Edits to a nanobody against a Streptomyces HEPN domain protein

The target was a SAV-6107-like HEPN domain-containing protein from Streptomyces.

Target sequence: MAIDRLTEAHRCGRLYAALAALERLGEGAHHSLGRPGTRRQVSTEPRKHLTVHLWQAGRYLAAAARRGEGPAAAVVFRQLPDLLPLRRELPGEIRDPAERARFQEGVQEQEAAIGKALAEL

Starting nanobody, numbered sequentially along the chain: QVQLVESGGGLVQAGGSLRLSCGASGTTLSVLNAGWYRQASGKQRELVASITLSGRTKYADSVKGRFTISRDNAKNTVYLQMNSLKPEDTAVYYCKALIQIGSEAEFYWGQGTQVTVSS

Backbone model:
């Protein structure tokens, strides 16, 4: 039970980082997920604040291609299937400090994975 | 805070050589991959050469055998050695690099350096 919530929080952090990277490649200066306020909202209520960005992932990929960032965006986009919610929806809340710490670990791990993948592009 | 700065551009006679440098400065950082792009007047920006973290290189067909990209990771600097320059190499040359700070990596562009090759 507690392990399931910790695993979900970590996975949400990874998904957030991937979608934030993809949004930046597609939208550039208009990226919203990278803002501290948005990160805090996602880290507490991922269903409410992250779900729309998951739905938008294909749009971000297409926008990145038009900006000449297609190869980089494809690298990030290919990682999304492994990060999809384990249940029908994203968690409604990430409640306690242990879960929030796992979310932040997921963000950092996914950012590192993206950087490593892009370093050989 | 993070800046890519190109240098080494200028005016050179056809057949001559130039060496471009692109230095990354700011906070503690790592250059992961990098490339040189150029934009001639009235044309779209095109890739000239790129180098990955592992050292794998790519070159545009128009510059193969004449240009060499290299890197010095200790100095966070990327170089483009341009030999046997032709008037059609005239362009503004831009550095683009994937730069890592902490766990996050992001692409940056330099402001460009002019290369003019006279016939």
């Amino acid at each position: 039970m507690a392990i399931d919530r910790l695993t979900e929080a970590h996975r949400c952090g990874r998904l957030y980082a991937a979608l934030a990277a993809l949004e930046r490649l597609g939208e550039g200066a208009h990226h919203s997920l990278g803002r501290p306020g948005t990160r805090r909202q996602v880290s507490t209520e991922p269903r409410k604040h992250l779900t729309v960005h998951l739905w938008q992932a294909g749009r971000y990929l297409a926008a990145a291609a038009r900006r000449g960032e297609g190869p980089a965006a494809a690298v990030v986009f290919r990682q999304l299937p492994d990060l999809l919610p384990l249940r029908r929806e994203l968690p409604g809340e990430i409640r306690d400090p242990a879960e929030r710490a796992r979310f932040q670990e997921g963000v950092q791990e996914q950012e590192a994975a993206i950087g490593k993948a892009l370093a050989e592009l | 805070q993070v800046q890519l700065v190109e240098s080494g551009g200028g005016l050179v006679q056809a057949g001559g050589s130039l060496r471009l440098s692109c230095g990354a400065s700011g906070t503690t950082l790592s250059v992961l991959n990098a490339g040189w792009y150029r934009q001639a007047s009235g044309k779209q920006r095109e890739l000239v050469a790129s180098i990955t973290l592992s050292g794998r290189t790519k070159y545009a067909d128009s510059v193969k055998g004449r240009f060499t990209i290299s890197r010095d990771n200790a100095k966070n600097t990327v170089y483009l050695q341009m030999n046997s320059l032709k008037p059609e190499d005239t362009a503004v040359y831009y550095c683009k690099a994937l730069i890592q700070i902490g766990s996050e990596a992001e692409f940056y562009w330099g402001q460009g350096t002019q290369v003019t090759v006279s016939s």

All structures and binding effects described here were computed, and none was measured.

The likely effect of asparagine in place of the binder's Gly102 and aspartate in place of Glu106, both in CDR3, was much weaker binding than predicted for the starting design, the first reference. Glu106 had rested against the target's Arg24, while Gly102 had no steady contact. The variant could not be placed reliably on the target, leaving the cause open.

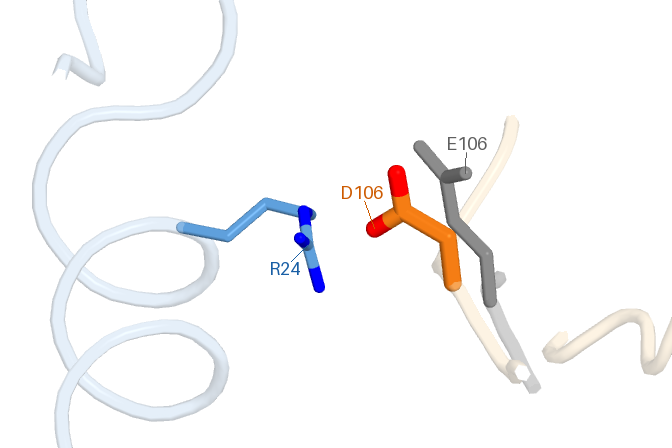
Aspartate in place of Glu106 near Arg24, with the old side chain gray, the new one orange and target residues blue. Only one of the repeated predictions is pictured each time, with dashes for its possible hydrogen bonds; the discussion ignores those that don't recur across predictions.

Lysine in place of Arg56 in CDR2, with histidine in place of Ala105 in CDR3, seemed to hurt predicted binding badly. Arg56 had hydrogen-bonded to the backbone of the target's Glu120, and Ala105 had grazed its Gly115. No dependable complex emerged. Lysine may have lacked arginine's reach, or the histidine ring may not have fitted.

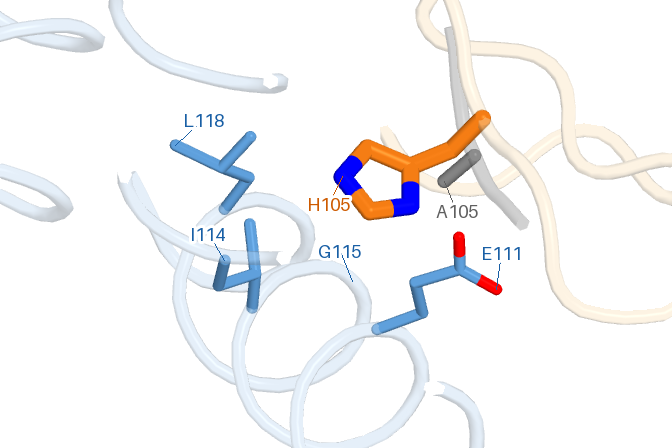
Histidine in place of Ala105, with the target's Glu111, Ile114, Gly115 and Leu118.

Against the target, a variant with lysine in place of Arg56 and aspartate in place of Glu106 performed far worse than the reference in prediction. Both edits preserved charge but shortened side chains that had touched the target's Glu120 and Arg24, respectively. The binding position became uncertain, suggesting that charge alone was not enough.

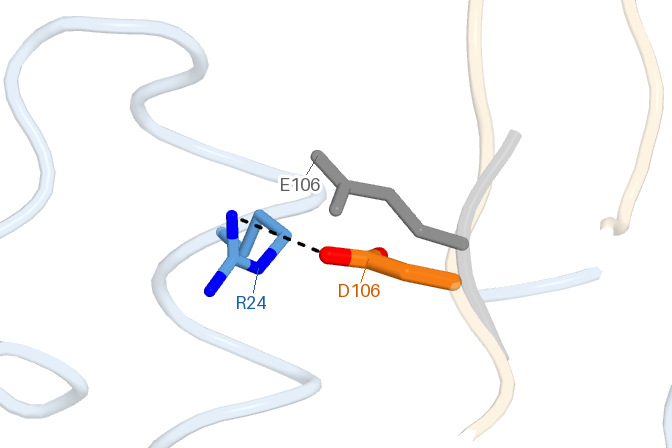
Aspartate in place of Glu106, beside the target's Arg24.

The variant with asparagine in place of Lys96 and glutamine in place of Glu104, both in CDR3, was dropped, with far poorer predicted binding. Glu104 had sat close to the like charge of the target's Glu111, which glutamine might have relieved. However, asparagine could not keep Lys96's salt bridge to the target's Glu69, a plausible reason why no convincing pose was found.

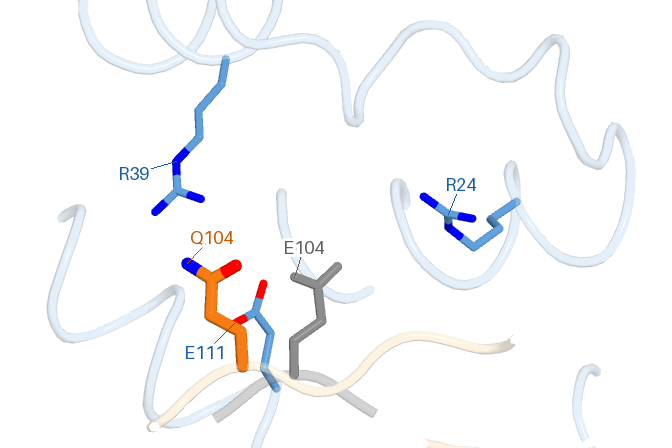
Glutamine in place of Glu104, with the target's Arg24, Arg39 and Glu111.

When glycine in place of Ala105 and serine in place of Glu106 were applied, predicted binding went down steeply. The complex was too uncertain to interpret. Trimming the residues beside the target's Gly115 and Arg24 may have left a looser loop with too little to hold it.

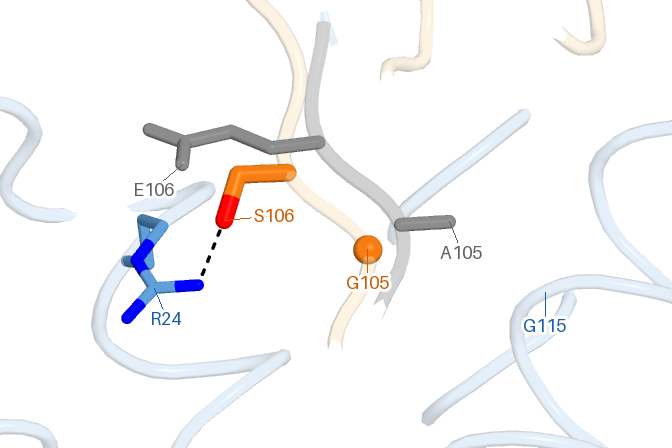
Glycine in place of Ala105 and serine in place of Glu106, with the target's Arg24 and Gly115.

Basically, tryptophan in place of Thr52 and leucine in place of Ser54 pushed predicted binding far downward. Both original CDR2 residues had hydrogen-bonded to the target's Glu120. Exchanging small hydroxyl side chains for bulky hydrophobic ones probably deprived that acid of its partners, though the model offered no trustworthy pose to check.

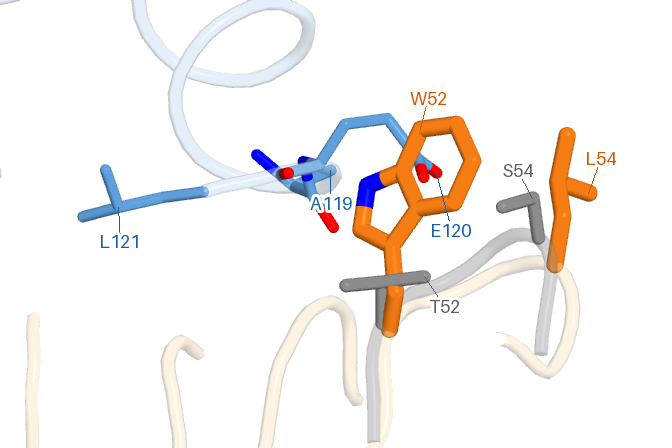
Tryptophan in place of Thr52 and leucine in place of Ser54, laid onto the reference pose by the target's Ala119, Glu120 and Leu121.

The likely effect of arginine in place of Lys96 and glycine in place of Ala105 was a large loss of predicted binding. Arginine retained the charge that had paired with the target's Glu69, yet the variant found no settled position. Either its broader tip or the flexibility of glycine could have been responsible.

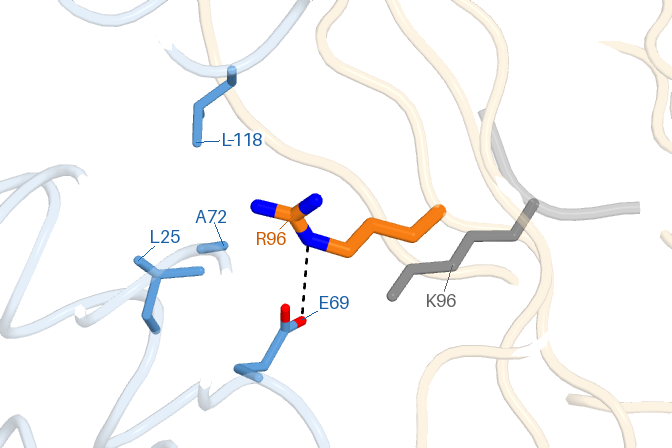
Arginine in place of Lys96, with the target's Leu25, Glu69, Ala72 and Leu118.

Valine in place of Ala105, with aspartate in place of Glu106, seemed to help predicted binding greatly, and this variant became the reference. Where alanine had only brushed the target's Gly115, valine nestled against its helical Leu25 and Leu118. Asp106 stayed against Arg24 and formed salt bridges with it and the target's Arg67. The pose shifted: the binder's Gln100 bonded to the backbone of Glu111 and its Ser103 met Ala17. In CDR1, Leu32 moved from the target's Gly115 and Ala119 to Leu118, and Asn33 lost its bond to the Leu118 backbone. Aspartate had fared badly in earlier pairings, so valine may have seated the loop where the shorter acid could reach both arginines.

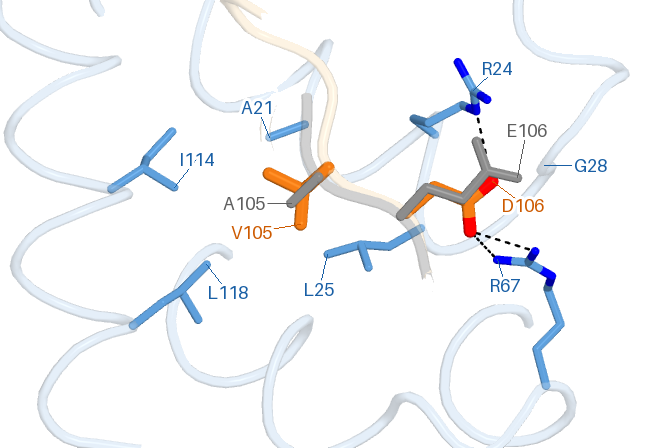
Valine in place of Ala105 and aspartate in place of Glu106, with the earlier binder laid onto this pose near the target's Arg24, Leu25, Arg67 and Leu118.

Against the target, the variant with threonine in place of Lys96 and leucine in place of Asp106 was predicted to perform far worse than the reference. It removed the charges that had paired with the target's Glu69, Arg24 and Arg67. Losing those salt bridges together probably explained why it could not be positioned with confidence.

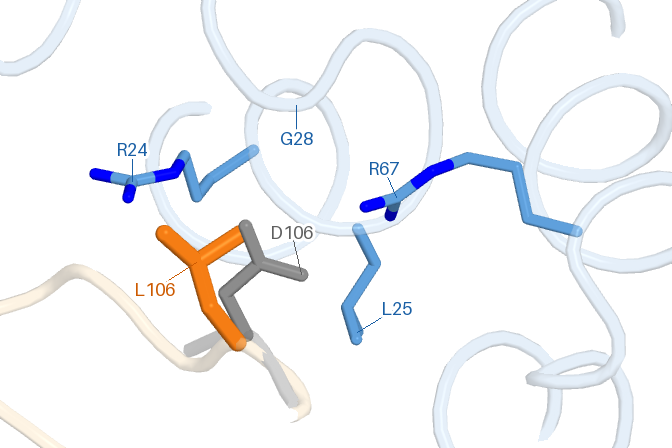
Leucine in place of Asp106, laid onto the reference pose near the target's Arg24, Leu25 and Arg67.

The variant with phenylalanine in place of Leu32 and aspartate in place of Tyr108 in CDR3 was dropped, since it was modelled to bind far worse. Phe32 spread beyond the target's Leu118 onto Gly115 and Ala119, but Asp108 lost the tyrosine's hydrogen bond to Arg24. The binder's Asp106 also came near the like-charged Glu69, while its Arg56 and Phe107 lost contacts with the Glu120 backbone and Arg67, respectively. The polar losses apparently outweighed the wider packing.

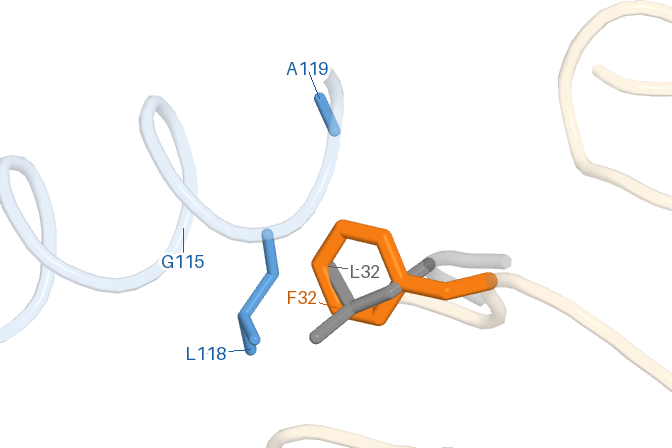
Phenylalanine in place of Leu32, with the target's Gly115, Leu118 and Ala119.

With glutamine in place of Asn33 and glutamate in place of Val105 applied, expected binding went down sharply. Asn33 had only skimmed the target's Leu121, whereas Val105 had sat against its Leu25 and Leu118. No reliable pose remained, plausibly because burying a charge among leucines is costly.

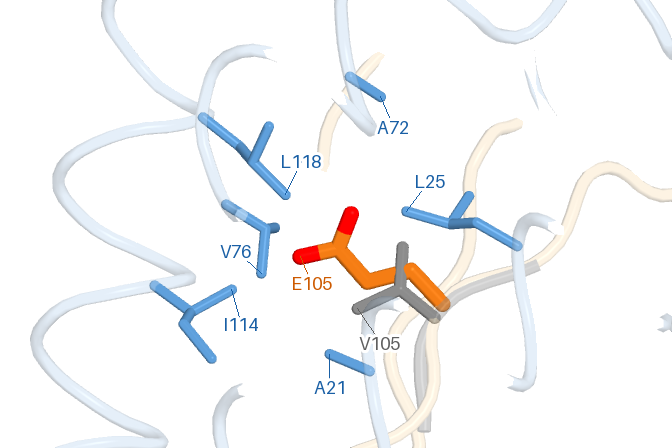
Glutamate in place of Val105, laid onto the reference pose near the target's Leu25, Ile114 and Leu118.

Basically, serine in place of Val105 and valine in place of Phe107 drove predicted binding far downward. Val105 had covered the target's leucines, and Phe107 had lain against its Arg67 and Glu69. Shrinking both probably removed too much nonpolar surface, and the modelled complex became unreliable.

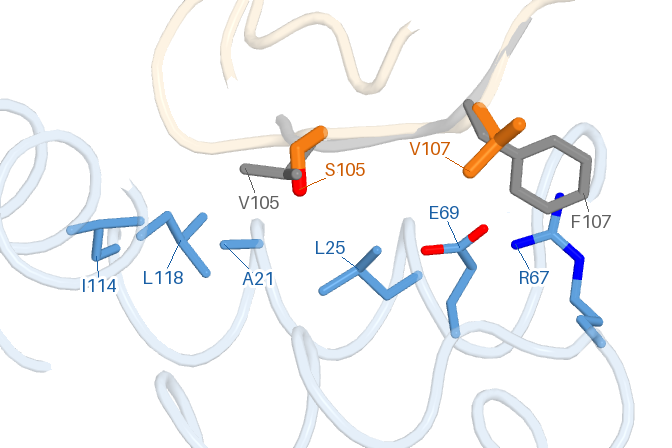
Serine in place of Val105 and valine in place of Phe107, laid onto the reference pose near the target's Leu25, Arg67, Glu69 and Leu118.

The likely effect of arginine in place of Gly102 and serine in place of Val105 was weaker predicted binding. Gly102 had grazed the target's Glu111, and arginine found no steady partner. Serine left the target's leucines and only brushed Arg24 and Gly115. The pose shifted, restoring the original contacts of the binder's Leu32 and Asn33 but undoing the gains at Leu32, Gln100 and Ser103. This supported the idea that valine had been seating CDR3.

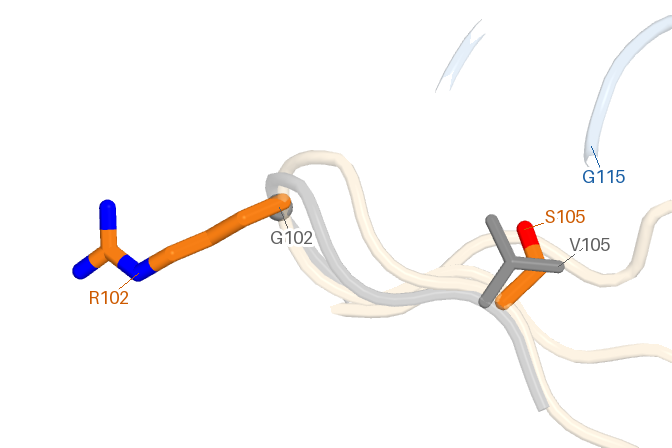
Arginine in place of Gly102 and serine in place of Val105, with the reference laid onto this variant's pose near the target's Gly115.

Leucine in place of Arg56, with valine in place of Gly102, seemed to hurt predicted binding severely. Arg56 had held the target's Glu120 through a salt bridge and a backbone hydrogen bond, which a leucine side chain cannot supply. Valine may also have restricted the loop, but with the pose in doubt the effects could not be separated.

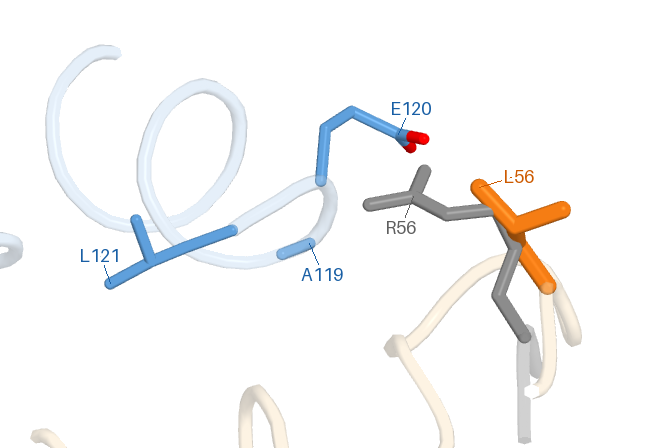
Leucine in place of Arg56, with the target's Ala119, Glu120 and Leu121.

Against the target, the variant with glycine in place of Leu53 in CDR2 and asparagine in place of Gly102 performed better in prediction and became the reference. Leu53 had leaned on the target's Ala119, whereas glycine made a backbone-to-backbone hydrogen bond with it. The binder's Leu32 regained Gly115 and Ala119, and its Asn33 again bonded to the Leu118 backbone. Asn102, like the glycine it replaced, hardly touched Glu111. The contacts hinted that CDR1 and CDR2 had settled more snugly, though neither edit was tested alone.

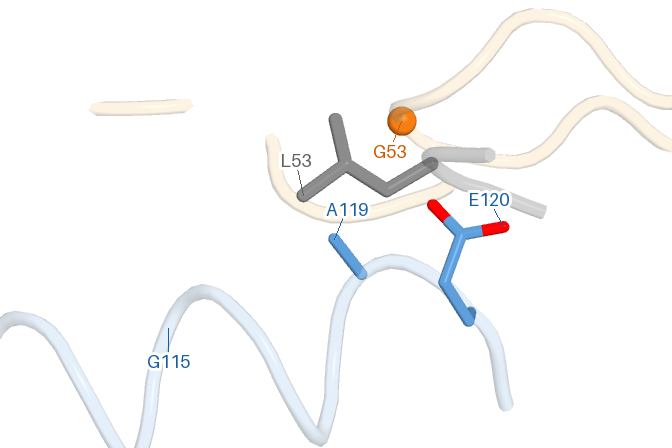
Glycine in place of Leu53, with the target's Gly115, Ala119 and Glu120.

The variant with tryptophan in place of Thr52 and glutamate in place of Val105 was dropped for much weaker predicted binding. Thr52 had hydrogen-bonded to the target's Glu120, and Val105 had rested on its Leu118. As in the earlier variants carrying either edit, no credible complex formed, consistent with a chemical mismatch at these sites.

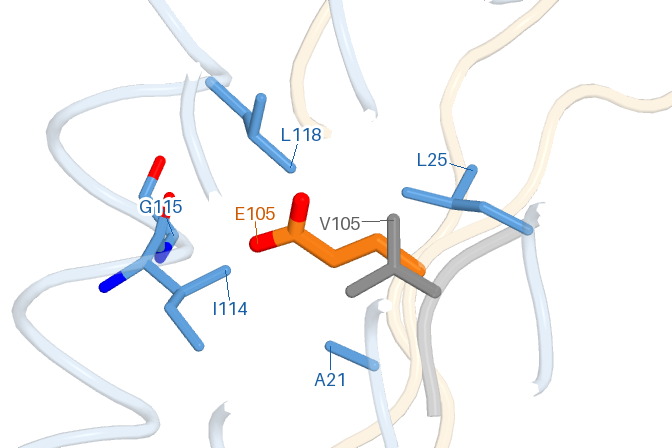
Glutamate in place of Val105, laid onto the reference pose near the target's Ala21, Leu25, Ile114 and Leu118.

When arginine in place of Gly53 and isoleucine in place of Val105 were applied, predicted binding fell a long way. Arg53 kept the backbone bond to the target's Ala119 and added packing there, while Ile105 reached beyond Leu118 to Ala21, Leu25 and Ile114. Only the contact between the binder's Leu32 and Ala119 was lost, so the contacts did not explain the size of the fall.

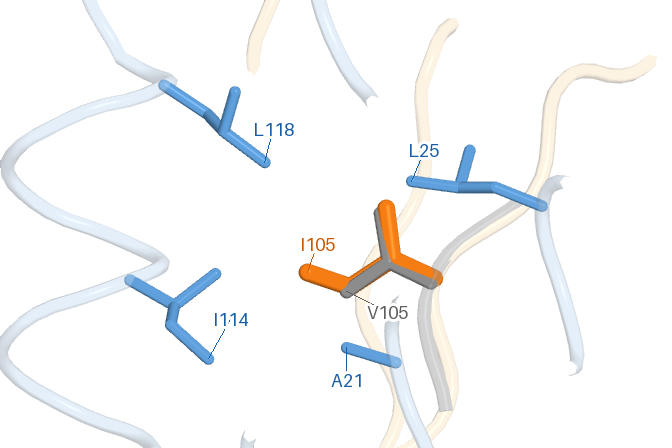
Isoleucine in place of Val105, with the target's Ala21, Leu25, Ile114 and Leu118.

Basically, threonine in place of Gly53 and isoleucine in place of Phe107 pushed predicted binding steeply downward. Thr53 touched the target's Ala119 but lost the backbone bond. Ile107 gained a backbone hydrogen bond to Glu69 but gave up Arg67, and the binder's Asp106 came near Glu69's like charge. Its Leu32 left Gly115 and Ala119, and its Asn33 traded the backbone of Leu118 for that of Leu121. Both ends of the interface appeared to have been disturbed.

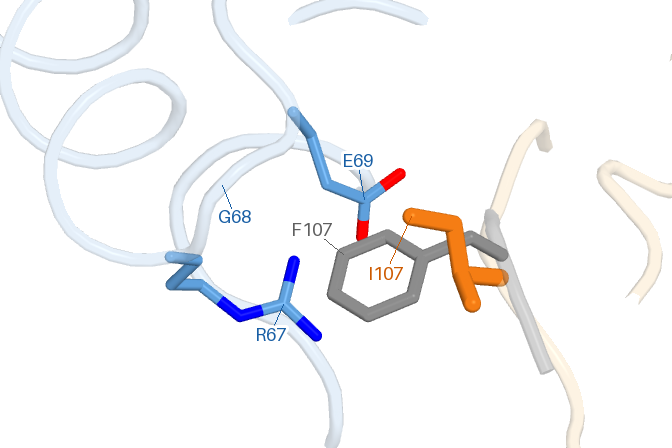
Isoleucine in place of Phe107, with the target's Arg67, Gly68 and Glu69.

The best design overall carried Gly53, Asn102, Val105 and Asp106. It had a confidently modelled interface and was predicted to bind far better than the start.

Final sequence: QVQLVESGGGLVQAGGSLRLSCGASGTTLSVLNAGWYRQASGKQRELVASITGSGRTKYADSVKGRFTISRDNAKNTVYLQMNSLKPEDTAVYYCKALIQINSEVDFYWGQGTQVTVSS

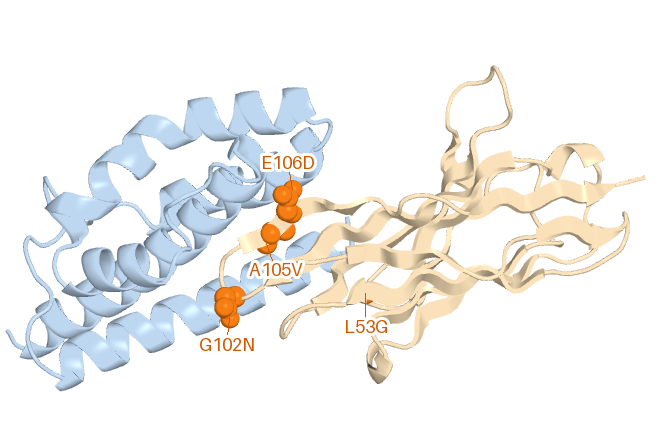
The whole final complex, with the target pale blue, the binder pale orange and side chains that differ from the start as orange spheres.

The predictions favored a compact hydrophobic side chain at binder position 105, valine against the target's Leu118, supported by the binder's Leu32 and Leu98. Beside it they favored acids facing the target's arginines: Asp106 paired with Arg24 and Arg67, and Glu104 ended up paired with Arg24. The binder's Lys96 supplied the opposite charge for Glu69, Phe107 covered Arg67 and Glu69, and Tyr108 hydrogen-bonded to Arg24, while Gln100 and Ser103 held the target's Glu111. At the target's C-terminal end, the preference was for small residues and hydrogen bonds, with the binder's Asn33 and Gly53 meeting the backbone of Leu118 and Ala119, and the hydroxyls of Thr52 and Ser54 meeting Glu120.

The predictions disfavored variants with polar or charged residues or glycine at binder position 105, bulk at 52 and 54, a smaller side chain at 107, or a replacement for Lys96 or Arg56. Extra packing alone did not assure a gain, as the variants with Phe32 and Ile105 showed. Because every edit came in a pair, these preferences were inferred from combinations and may not hold for single edits.